The target is a lipoprotein from Oscillatoriales: MLKKISLPALLLLLLVACRQPPYRTKDLGPAAPPPQLPDIQCQGQLPEALKEKTENYRLAQEADFVPSIREYDEQTERNFTCSIFTADFNNDGAREYALLLVDPKTSNFRFELLVNRGTGKFGTAVVKTFQPATKLEEGVVYTSMNFKPAGESGPAQREYFPLKAGTPERKSFEAQPAIELWRALDPTENGLPKNLEVSTLAYCSDIFYFVNGKLERTSVCD

The starting design is an 86-residue minibinder: MLKEKAKKAIETLEKIANGEDVQKNAKKAIKLLKELLIIILEKGIKVSEKDYKNLKFLNMKFMFEGPGAVTVEDIEKVIKFLRTLL

The binder's second helix lies against target Thr200, Leu201 and Asp222. Its third helix meets the target helix bearing Glu71 and Tyr72, the area around Ser199, and an aromatic patch formed by Tyr72, Phe80 and Trp182. All structures and binding effects here are computed and would need confirming by experiment. Every mutation is in the binder, and each design is built on and compared with the best design so far.

## Design 1: position 60

Met60Arg ranks far worse. In helix 3, methionine packs against target Ser68, Tyr72 and Ser199, whereas the arginine variant has no reliable pose. This snug site probably accommodates a long, charged side chain poorly.

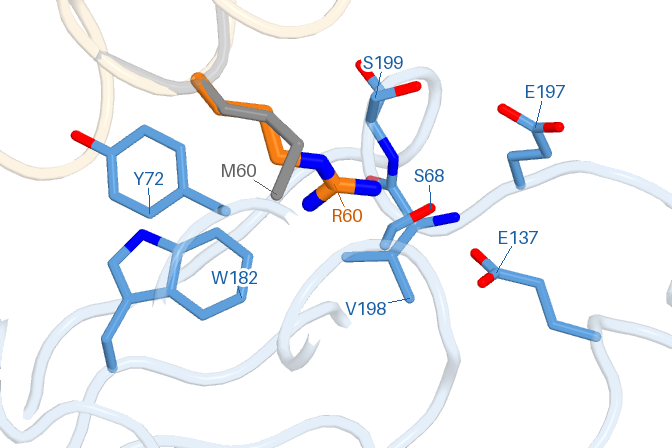
Met60Arg overlaid on the earlier pose near target Ser68, Tyr72 and Ser199, with the old side chain gray, the new orange and target residues blue. Only one of the repeated predictions is pictured each time, with dashes for its possible hydrogen bonds; the discussion ignores those that don't recur across predictions.

## Design 2: position 59

Asn59Val is predicted to improve binding and is carried forward. This helix 3 position trades a hydrogen bond to the target's Ser199 backbone for packing against that residue. The binder shifts, bringing Phe57, Met60 and Phe64 against target Thr76, Val198 and Ile69, respectively, while Phe57 leaves Glu71. Better nonpolar packing may outweigh the lost bond.

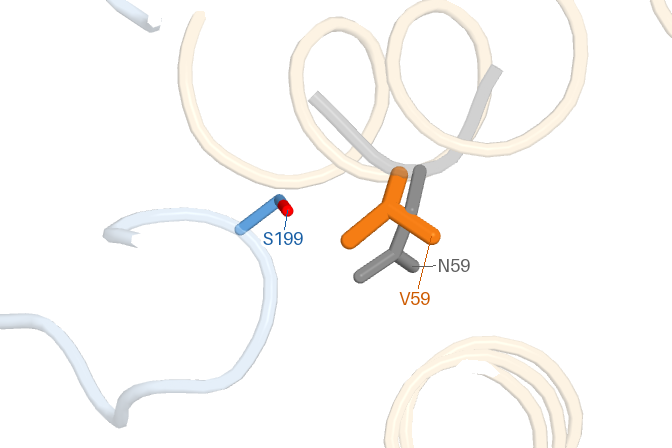
Asn59Val beside target Ser199.

## Design 3: positions 27 and 34

Lys27Arg with Lys34Arg, both in helix 2, scores about level. The pose shifts, and Arg27 keeps target Tyr160 but loses Glu159. Arg34 preserves the hydrogen bond to the target's Leu201 backbone and the salt bridge to Asp222, adding packing on Thr200 and Leu201. Either positive side chain appears suitable, and the lysines stay.

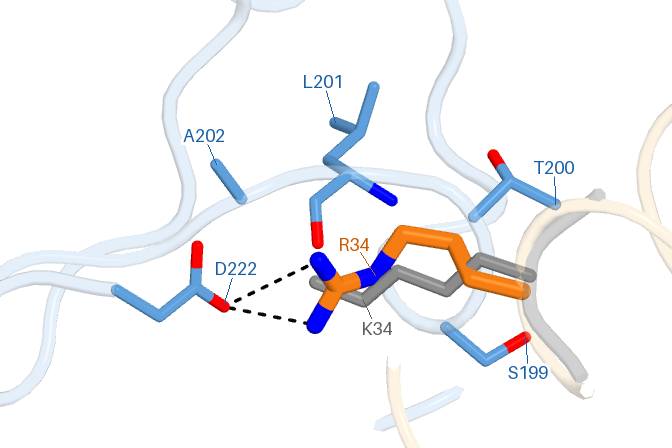
Lys34Arg with target Thr200, Leu201 and Asp222.

## Design 4: positions 62 and 64

With Phe62Tyr and Phe64Met in helix 3, the modelled interaction gets stronger, and both are kept. Position 62 only grazes the target before and after. Met64 retains packing on target Tyr72, Phe80 and Trp182, but loses Ile69, Ser144 and a backbone hydrogen bond to Arg158. Flexible methionine may fit the aromatic patch well, although neither mutation can be credited alone.

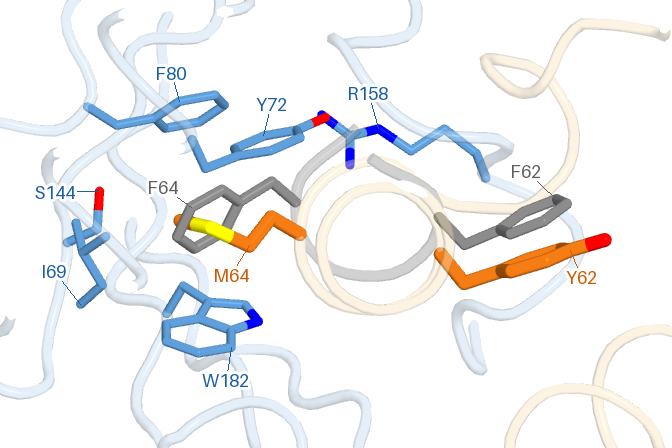
Phe64Met and Phe62Tyr with target Tyr72, Phe80, Arg158 and Trp182.

## Design 5: position 23

Gln23Phe leaves the ranking essentially unchanged and is not adopted. Both side chains rest on target Glu159 from helix 2, and an aromatic ring seems to offer little to this acidic neighbor.

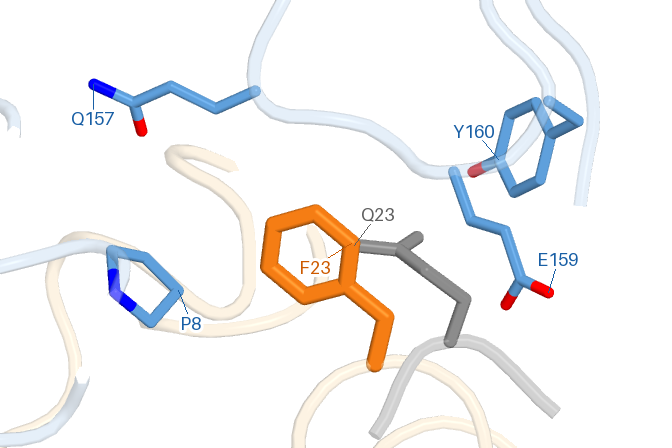
Gln23Phe near target Gln157, Glu159 and Tyr160.

## Design 6: positions 22 and 41

Val22Phe and Leu41Tyr in helix 2 make no appreciable difference to predicted binding, so neither is kept. Position 22 has no persistent target contact in either form. Leu41 only brushes target Thr200, while the larger tyrosine reaches Pro193, apparently without net benefit.

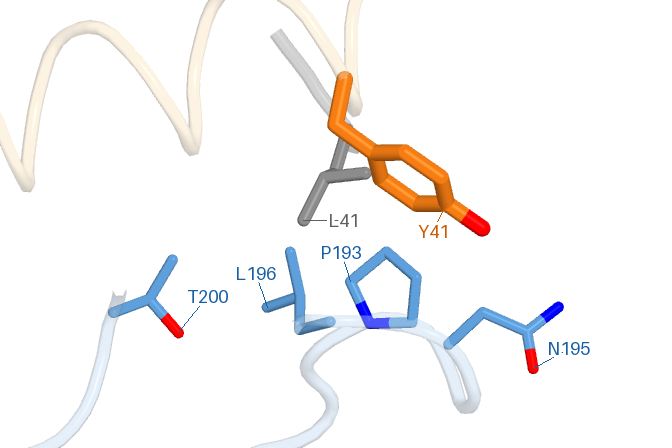
Leu41Tyr near target Pro193 and Thr200.

## Design 7: positions 34 and 52

Lys34Asp with Tyr52Gln scores far below the best design so far. Asp34 hydrogen-bonds to target Ser199 but gives up the bonds to Leu201 and Asp222. In helix 3, Gln52 loses tyrosine's hydrogen bond to target Glu197, and the pose shifts. Placing a negative charge near Asp222 is a plausible cause, though the loss at position 52 may contribute.

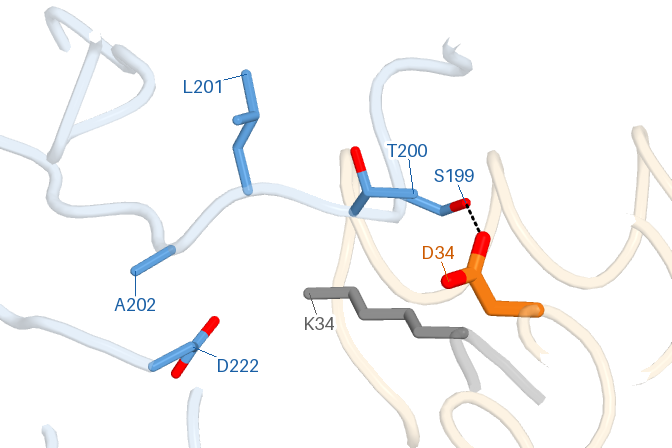
Lys34Asp with target Ser199, Leu201 and Asp222.

## Design 8: positions 64 and 65

Met64Val plus Glu65Asp is predicted to impair binding severely. Val64 still touches the target's aromatic patch. Asp65 keeps the hydrogen bond to target Tyr72 and the salt bridge to Arg78, but no longer packs on Tyr72 and Phe80. These shorter side chains probably fill the site less completely.

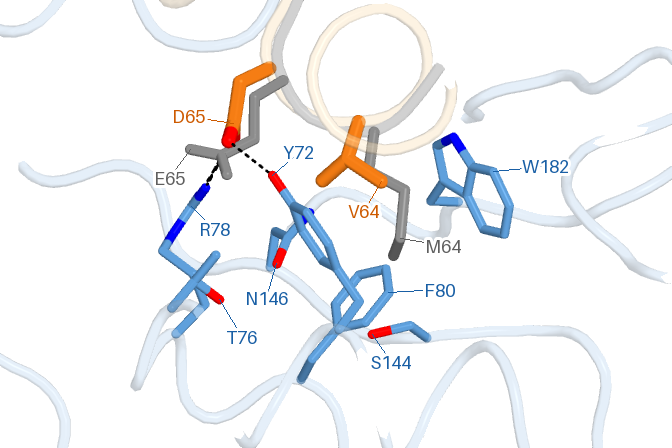
Met64Val and Glu65Asp with target Tyr72, Arg78, Phe80 and Trp182.

## Design 9: positions 37 and 66

The modelled interaction gets much weaker with Leu37Thr and Gly66Met. In helix 2, Thr37 packs on target Thr200, which leucine only skims. Met66, in the loop after helix 3, reaches target Lys148, Gly154 and Pro155, where glycine has no stable contact. These gains do not explain the decline; the binder's own fold may depend on the leucine or the flexible glycine.

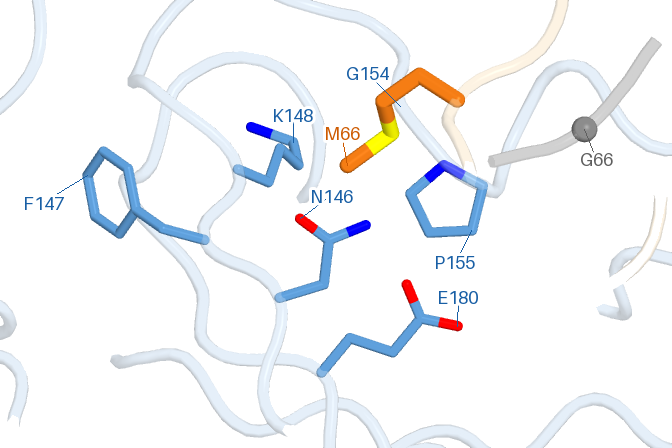
Gly66Met near target Lys148, Gly154 and Pro155, with the old binder overlaid on the new pose.

## Design 10: positions 56 and 57

Lys56Ile and Phe57Tyr in helix 3 together rank much worse, and the variant cannot be placed reliably. Beforehand, Lys56 forms salt bridges with target Glu71 and Glu197, and Phe57 packs on Tyr72, Gln75 and Thr76. Removing the charge between these glutamates seems the likelier cause, but the added hydroxyl is not tested separately.

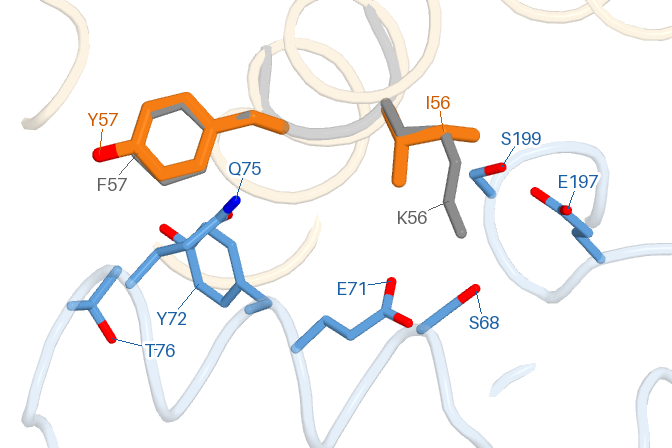
Lys56Ile and Phe57Tyr overlaid on the earlier pose near target Glu71, Tyr72, Gln75 and Glu197.

## Design 11: positions 23 and 64

Gln23Ile with Met64Tyr scores well below the best design so far. Ile23 still rests on target Glu159. Tyr64 keeps the aromatic patch and adds target Ser144, but the binder's Glu65 loses its packing on Tyr72 and Phe80. Since phenylalanine is tolerated at 64 in earlier designs, tyrosine's hydroxyl may be unwelcome, though Ile23 could share responsibility.

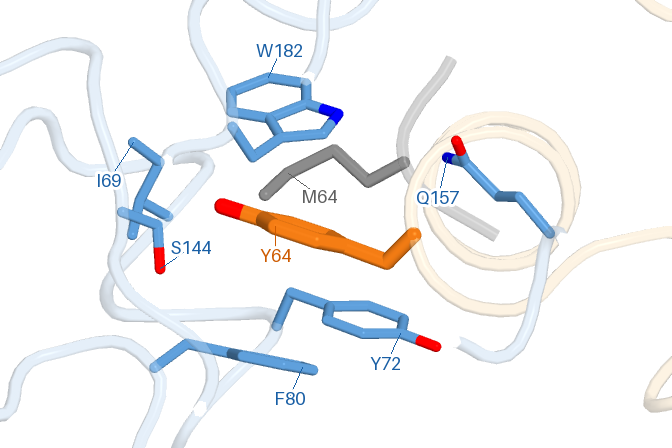
Met64Tyr among target Tyr72, Phe80, Ser144 and Trp182.

## Design 12: position 64

Met64Gln is predicted to impair binding sharply and yields no dependable pose. Glutamine is close to methionine in size, which suggests that its polar amide is the problem against target Tyr72, Phe80 and Trp182.

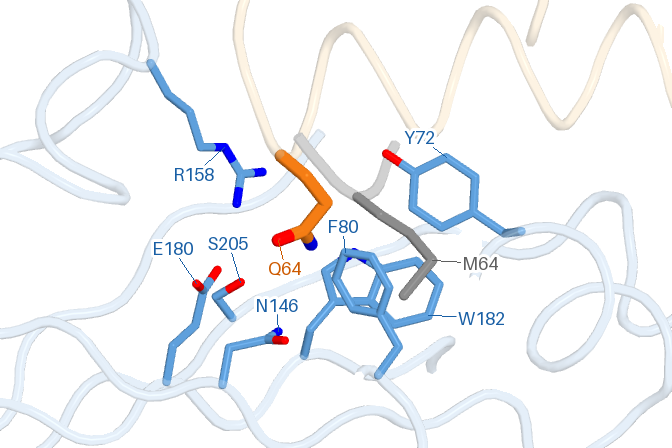
Met64Gln near target Tyr72, Phe80 and Trp182.

## Design 13: positions 65 and 66

Glu65Leu combined with Gly66Val ranks far worse. Leucine cannot form glutamate's bonds to target Tyr72 and Arg78, and in the shifted pose it lies against Pro155, Tyr160 and Val220 instead. Val66 makes only glancing contact. The lost polar anchor, a stiffer loop, or both may be responsible.

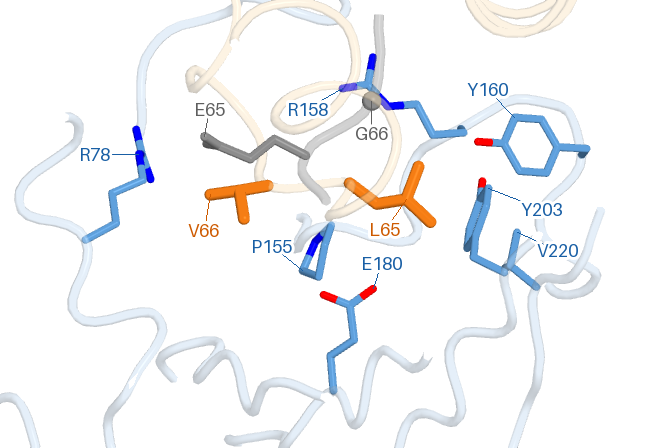
Glu65Leu and Gly66Val near target Arg78, Pro155, Tyr160 and Val220.

## Design 14: positions 26 and 41

Ala26Met and Leu41Lys in helix 2 score above the best design so far, and both are carried forward. Position 26 makes no lasting target contact before or after. Lys41 replaces a marginal contact with target Thr200 by a hydrogen bond to the Asn195 backbone. A long hydrogen-bond donor plausibly suits this loop, although an indirect effect of Met26 remains possible.

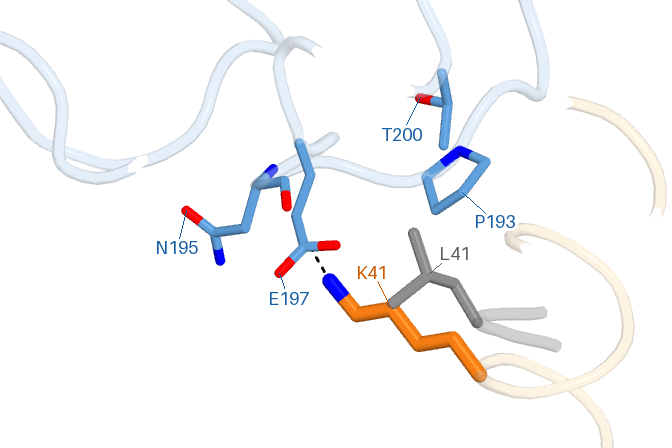
Leu41Lys with target Asn195 and Thr200.

## Design 15: positions 38 and 42

Ile38Thr with Glu42Tyr in helix 2 ranks about the same and is not adopted. Unlike glutamate, which just reaches target Pro193, Tyr42 packs on Pro193 and Leu196 and hydrogen-bonds to the Asn195 and Glu197 backbones. The binder's Lys41 also gains a salt bridge to Glu197. The smaller Thr38 loses most of its packing on target Thr200, which may offset these gains.

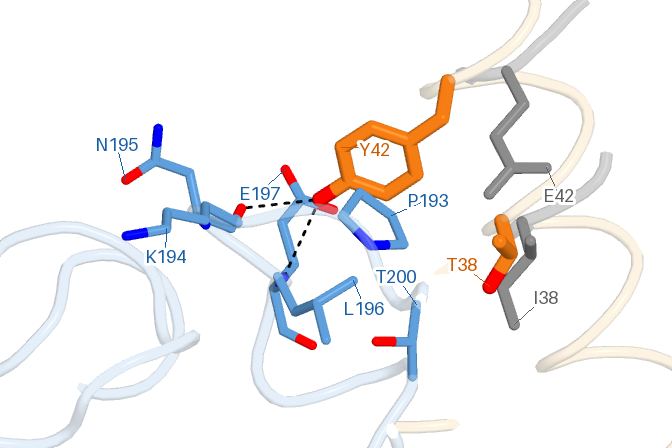
Glu42Tyr and Ile38Thr with target Pro193, Asn195, Glu197 and Thr200.

## What the predictions favor

Design 14 is best overall, ranking far better than the start with a confidently predicted interface. It carries Ala26Met, Leu41Lys, Asn59Val, Phe62Tyr and Phe64Met.

Final sequence: MLKEKAKKAIETLEKIANGEDVQKNMKKAIKLLKELLIIIKEKGIKVSEKDYKNLKFLVMKYMMEGPGAVTVEDIEKVIKFLRTLL

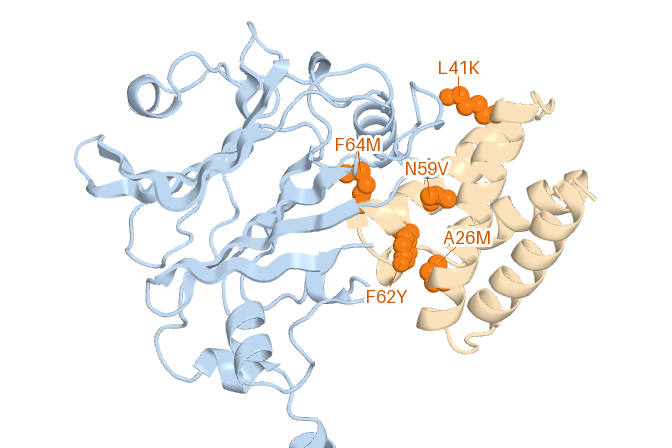
The final complex, with the target pale blue, the binder pale orange and side chains that differ from the start as orange spheres.

The predictions favor a nonpolar center on binder helix 3: valine at 59 against target Ser199, methionine at 60 beside Tyr72, and methionine at 64 against Tyr72, Phe80 and Trp182. Around it, they favor complementary polar groups: lysine or arginine at 34 for target Asp222, lysine at 56 for Glu71 and Glu197, glutamate at 65 for Arg78 and Tyr72, and hydrogen-bond donors at 41 and 52 for Asn195 and Glu197.

The clearest things to avoid are arginine at 60 and glutamine at 64. Paired mutations also caution against reversing or removing the charges at 34, 56 and 65, shortening 64 and 65, placing tyrosine at 64, or replacing Gly66. Extra contacts alone do not ensure stronger predicted binding.